Student: A glutamate on a helix of our target, S-adenosylmethionine decarboxylase proenzyme from Pseudomonadota, faces arginines from a 69-residue minibinder.

The target sequence is: MPNTLTHAQVVPATTDCWPTHENLHPESVDAQDHFITRDGVTFAGSHLIIDLWQATKLDDLQLMEQTLRDAVEVAGATLLHIHLHHFTPNGGISGVAVLAESHISVHTWPERNFAAFDVFMCGDAEPHQAIPILEQAFTPTRTDVSDLMRGKVSK

The starting binder is: NKTVRTLRRMYRRLREAARADARRGEPPDKYTAYKARAFIYFFLMRGGPSDPEVQEGFRYARRVVAARQ

Modelled complex:
Amino acid sequence: MPNTLTHAQVVPATTDCWPTHENLHPESVDAQDHFITRDGVTFAGSHLIIDLWQATKLDDLQLMEQTLRDAVEVAGATLLHIHLHHFTPNGGISGVAVLAESHISVHTWPERNFAAFDVFMCGDAEPHQAIPILEQAFTPTRTDVSDLMRGKVSK
Amino acid sequence: NKTVRTLRRMYRRLREAARADARRGEPPDKYTAYKARAFIYFFLMRGGPSDPEVQEGFRYARRVVAARQ
């Protein structure tokens, strides 16, 4: 029962990366050249799910932007664009930092002192380095981190 | 060394921000202080690299934090 073409437009690192052949052009070679091996496992990149509990300053748009820039810098990734949306003057922030082959996204709930980040980075980037940058800016009392391997090769 | 290059860039940006504050006759503002703390965290996490410029940046960042009131 096949079907559907969902938005299979996704180009996730979670599966073999096509589109095929030509529109991929081999210079996306990087996807394969940037796979990493850690502890015997080969994968495309690390996807950190980071929850900051009892955090502060989660409605400060300028702080968020500069914190994301610093996080990208220390993680060794290349920033292309940041877009942040501030729902109201003291409301939450949602946004994304678009990186050369990766991203960071954020959603905050200042009224619950909670922030959700995800940090996906490929290649030799070091996304765990972002965590202390987030912590020193937003001062949570608890940080929960899950590290997911994306594009894990079954061999 | 990638860590050293990153810390040098962070130091340069911190210094630019602090100098801009000073040109306005102001002590370092809270955003400049956050840049200084980001430098300090990364510097310490990477073991305090011995590079002379990075060491200068560490001393500078500590002064910025101390001055913000």

How do they fit together?

Tutor: The structures and outcomes here are all computed predictions, not measurements. That glutamate is target E73, which forms salt bridges with R9 and R13 on binder helix 1. Binder helix 2 supplies most of the other contacts, reaching from target D60 and L63 across to V74 and Q129. Each mutant is compared with the baseline, meaning the best design so far.

Student: What does R68A do in binder helix 3?

Tutor: It ranks lower. Binder R68 has no steady contact with the target, yet with alanine there the binder cannot be placed reliably. The contacts don't explain this, and the starting design remains the baseline.

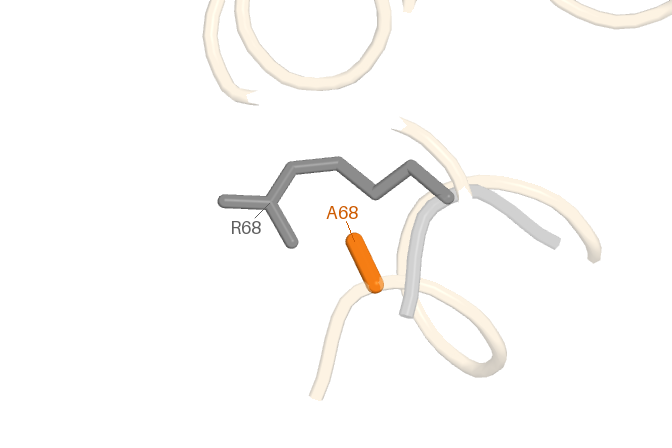
Binder R68A, with the old side chain gray and the new one orange; target residues, blue in close-ups, are too distant to appear here. Dashes in these pictures mark polar contacts in a single prediction; only those that persist from model to model count as bonds in the text.

Student: And Y31N, in helix 2?

Tutor: Computed binding goes down. Binder Y31 hydrogen-bonds to target D60, makes a backbone hydrogen bond with Q66, and lies against both, along with Q62 and L63. Asparagine leaves the binding arrangement uncertain, probably because it is too small to cover that patch.

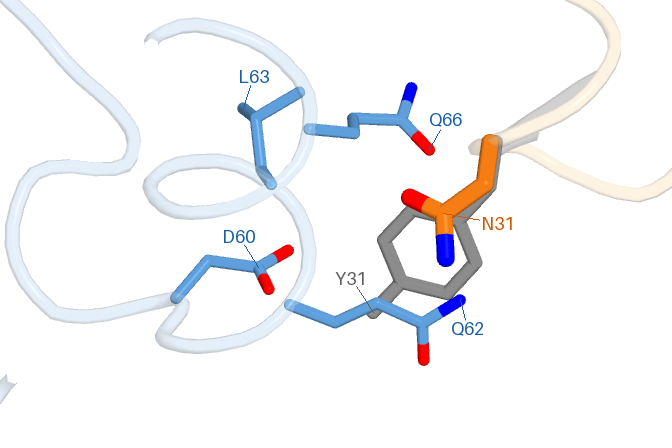
Binder Y31N, overlaid on the baseline pose, with target D60, Q62, L63 and Q66.

Student: What about A38Q, further along that helix?

Tutor: It is predicted to destabilize the complex. Binder A38 rests against target D70, while the mutant has no dependable placement. A spot that suits a methyl group may lack room for glutamine.

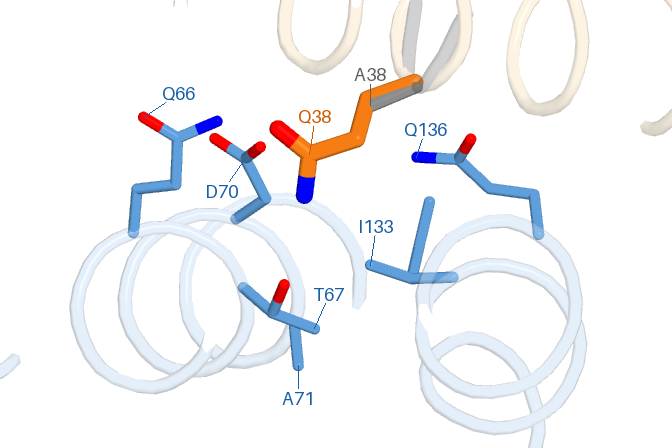
Binder A38Q, overlaid on the baseline pose, near target Q66, D70, A71 and I133.

Student: How does R46K in helix 2 fare?

Tutor: It ranks higher and becomes the baseline. Binder R46 forms a salt bridge with target E126 and leans on Q129. Lysine instead hydrogen-bonds to Q129, and binder M45 gains packing against that same residue. The slimmer side chain may let this part of the helix settle better, outweighing the lost salt bridge.

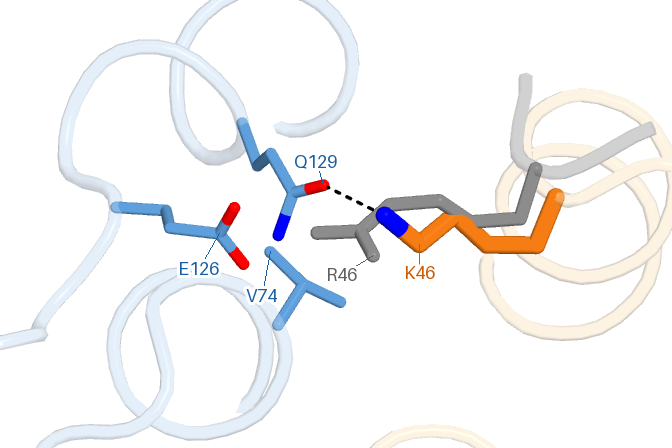
Binder R46K with target V74, E126 and Q129.

Student: What happens with Y41P, also in helix 2?

Tutor: Computed binding drops sharply. Binder Y41 sits against target P132, but the proline mutant has no clear docking position. Proline lacks the backbone amide hydrogen that a helix needs, so it likely distorts the main binding helix.

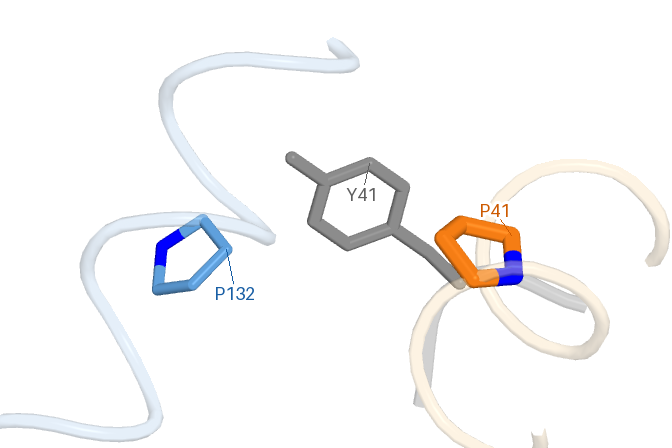
Binder Y41P, overlaid on the baseline pose, beside target P132.

Student: And Y31S?

Tutor: That ranks far lower, and the geometry of the complex becomes unreliable. Serine keeps a hydroxyl, but presumably cannot carry it out to target D60 or replace the ring's packing along Q62, L63 and Q66.

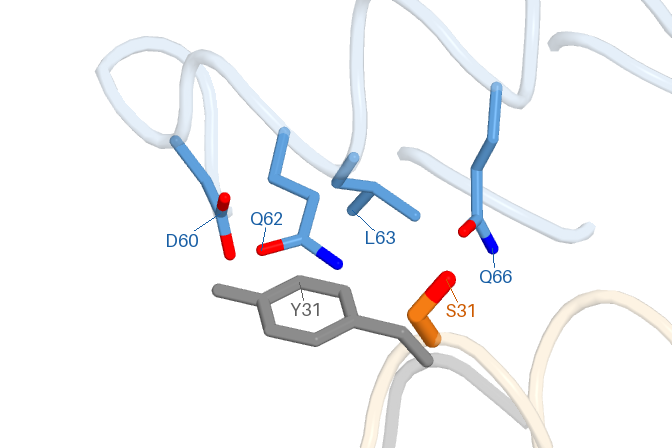
Binder Y31S, overlaid on the baseline pose, with target D60, Q62, L63 and Q66.

Student: What does F42L do in helix 2?

Tutor: It is predicted to destabilize the complex greatly. Binder F42 makes a hydrophobic contact with target V74, and with leucine the binder's placement is in doubt. Both side chains are nonpolar, so the ring's size or flat shape seems to matter.

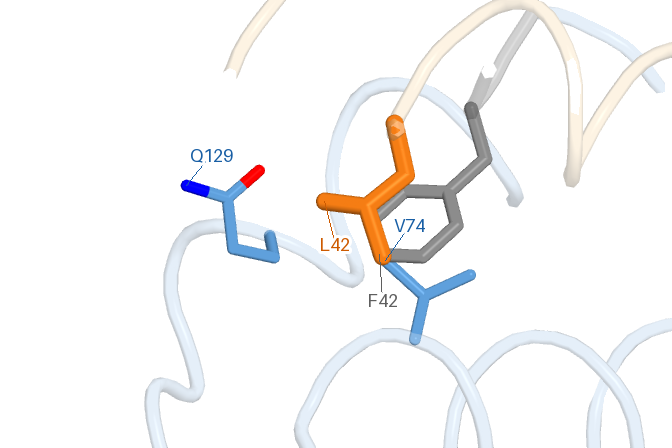
Binder F42L with target V74 and Q129.

Student: How about R9H, in helix 1?

Tutor: The mutant ranks much lower. Binder R9 pairs with target E73, whereas the histidine version gives no trustworthy arrangement. Histidine is shorter and mostly uncharged at neutral pH, which probably makes it a poor partner for the glutamate.

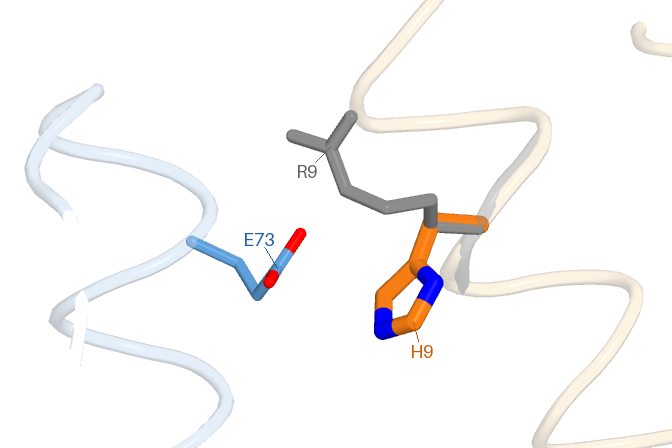
Binder R9H, overlaid on the baseline pose, facing target E73.

Student: What comes of Y41L?

Tutor: Computed binding goes up substantially, and L41 joins K46 in the baseline. Where tyrosine meets only target P132, leucine nestles against P132, I133 and Q136. Its compact, branched side chain appears to fit this largely nonpolar patch better, and unlike proline it favors a helix.

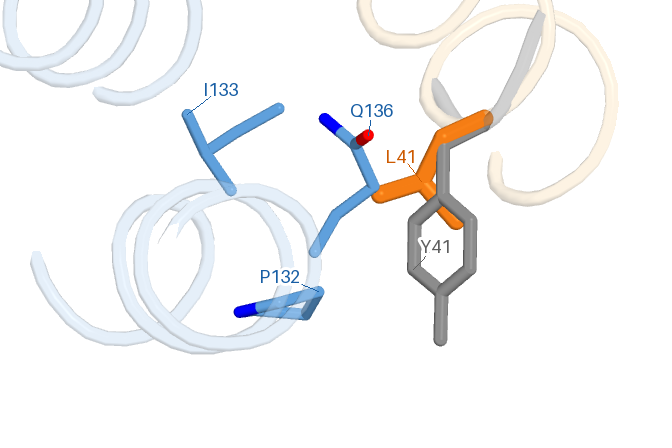
Binder Y41L with target P132, I133 and Q136.

Student: And R13K, in helix 1?

Tutor: The ranking is essentially unchanged, so R13 stays. Either side chain forms the salt bridge with target E73, suggesting that positive charge with enough reach is sufficient here. Elsewhere, binder K35 trades its hydrogen bond to target Q66 for packing, and binder Y31 stops packing against Q66.

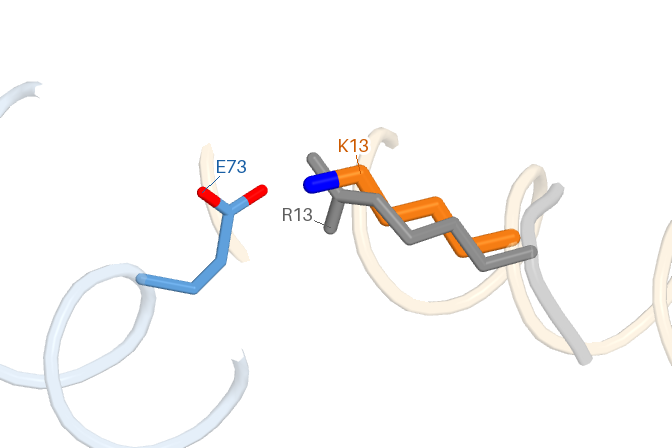
Binder R13K beside target E73.

Student: What about Y34Q, in helix 2?

Tutor: It ranks lower. Binder Y34 lies across target K57, L63 and A137, and glutamine keeps L63 and A137 but loses K57. Binder R37 gains a backbone hydrogen bond with target Q136, apparently too little to make up for the ring's broad surface.

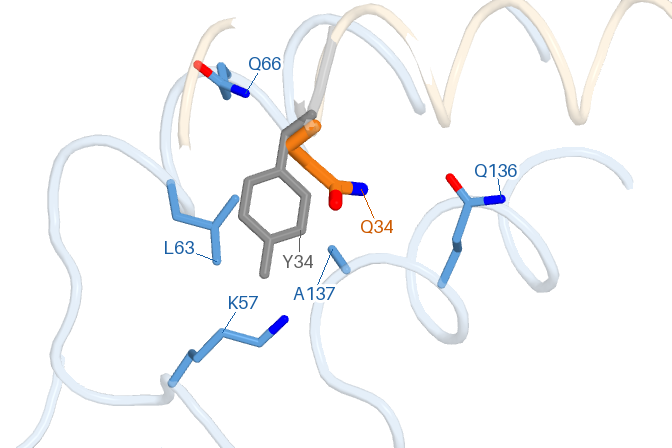
Binder Y34Q with target K57, L63, Q66, Q136 and A137.

Student: What does R68A do on the present baseline?

Tutor: Here it is predicted to stabilize the complex, and it is carried forward. Neither arginine nor alanine makes a lasting target contact, so the interface offers no explanation. The same replacement ranks lower in the design without K46 and L41, a caution against assuming that an outcome transfers between backgrounds.

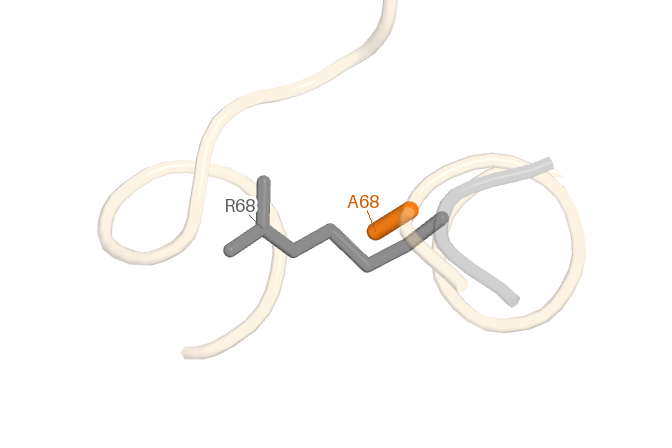
Binder R68A, with no target residue near enough to draw.

Student: How does Y31R fare?

Tutor: Computed binding falls steeply. Arginine might in principle pair with target D60, but no convincing bound position emerges. A flexible, charged chain is probably a poor substitute for a ring that lies along target Q62, L63 and Q66.

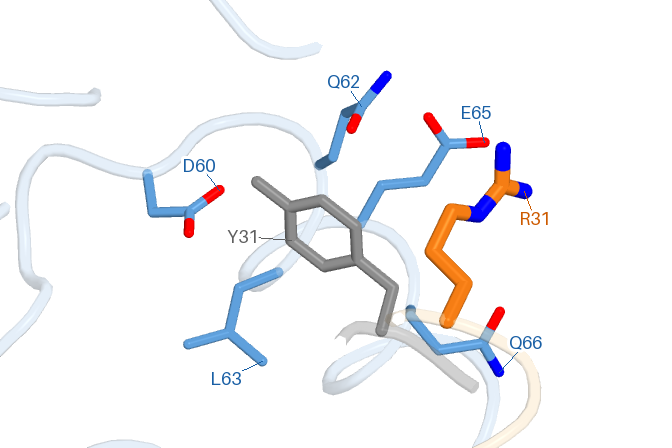
Binder Y31R with target D60, Q62, L63, E65 and Q66.

Student: And K35L, in helix 2?

Tutor: It ranks far lower. Binder K35 hydrogen-bonds to target Q66, which leucine's side chain cannot do, and the mutant's docking is uncertain. Losing a positive charge near target D70 may also contribute.

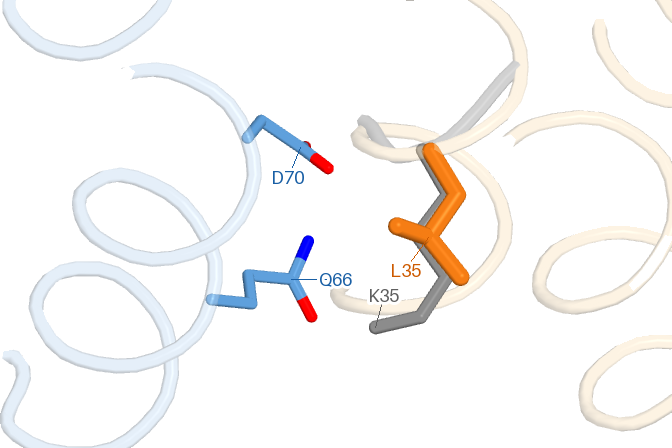
Binder K35L, overlaid on the baseline pose, with target Q66 and D70.

Student: What happens with R37T, on the same helix?

Tutor: The prediction is a strongly destabilized complex. In this baseline, binder R37 makes a backbone hydrogen bond with target Q136, while threonine merely rests against that residue. The lost bond may be the cause, perhaps together with threonine's weaker preference for helices.

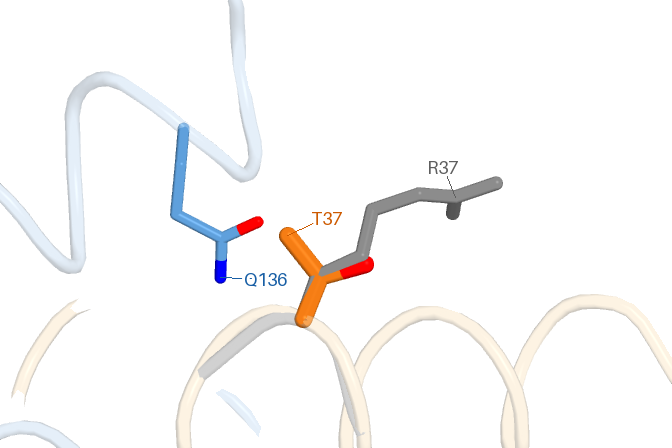
Binder R37T beside target Q136.

Student: What about Y31E?

Tutor: It ranks much lower, with no well-defined placement. Glutamate removes the ring and would put a negative charge near target D60. Repulsion may add to the cost, but neutral and positive replacements also lose here, so the missing tyrosine contacts are the likelier common cause.

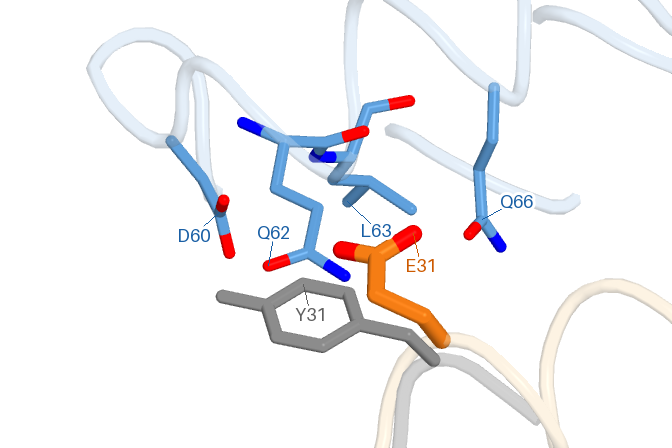
Binder Y31E, overlaid on the baseline pose, with target D60, Q62, L63 and Q66.

Student: And R9H on the present baseline?

Tutor: Computed binding again goes far down. Binder R9 both lies against target E73 and forms a salt bridge with it, whereas histidine only grazes it. Binder A38 also loses its contact with target D70. This supports the idea that position 9 needs both length and charge.

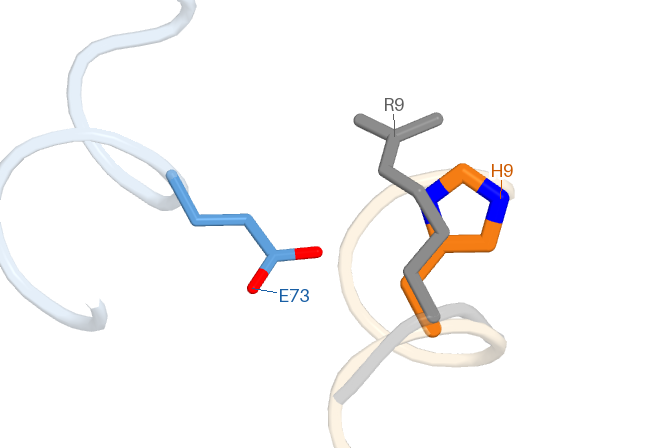
Binder R9H facing target E73.

Student: What does K2L do, at the start of helix 1?

Tutor: It is predicted to destabilize the complex severely. Binder K2 donates a hydrogen bond to the backbone of target D124, in a loop, and leucine finds no consistent partner. The lysine may tether this end of the helix.

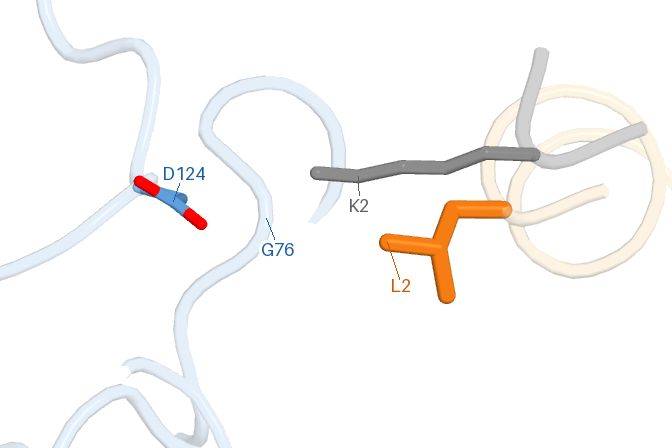
Binder K2L with target G76 and D124.

Student: How about K35R?

Tutor: That mutant ranks lower. Arginine touches target Q66 without making lysine's hydrogen bond. The penalty is smaller than with leucine, so keeping the charge may help, while the bulkier tip seems to fit less well.

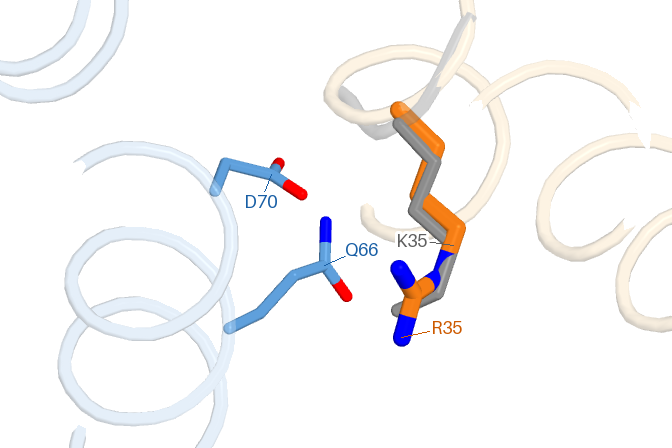
Binder K35R with target Q66 and D70.

Student: Which design comes out best overall?

Tutor: The one carrying Y41L, R46K and R68A. It ranks far higher than the start, and its interface is predicted with confidence.

Its sequence is: NKTVRTLRRMYRRLREAARADARRGEPPDKYTAYKARAFILFFLMKGGPSDPEVQEGFRYARRVVAAAQ

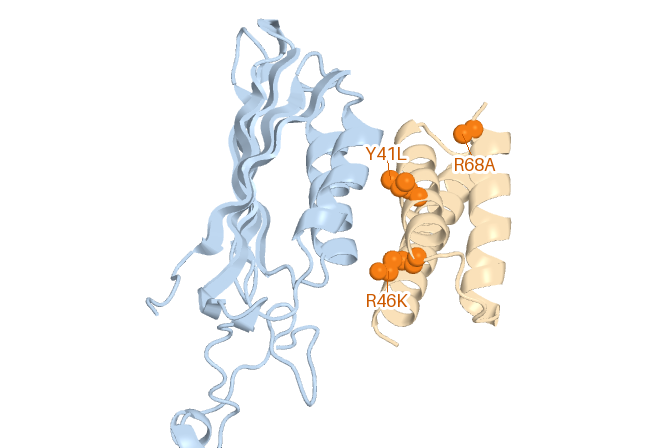
The whole final complex, with the target pale blue, the binder pale orange, and side chains that differ from the start as orange spheres.

Student: So what does this target want from a binder?

Tutor: The predictions favor long, positive side chains on binder helix 1. Target E73 is best met by arginine at position 9 and either arginine or lysine at 13, while lysine at 2 reaches the backbone of target D124.

On helix 2, they favor shapes matched to each patch: tyrosine at 31 for the target surface from D60 to Q66, tyrosine at 34 across K57, L63 and A137, and phenylalanine at 42 against V74. Small alanine suits binder position 38, and leucine at 41 fits target P132, I133 and Q136. Around this packing, they favor hydrogen bonds from binder K35, R37 and K46 to target Q66, Q136 and Q129, respectively. Alanine at binder position 68 helps only in the later background, for no evident reason.

They disfavor proline within helix 2, a larger residue such as glutamine at 38, loss of the rings at 31, 34 or 42, and shorter, uncharged side chains at 2, 9, 35 or 37.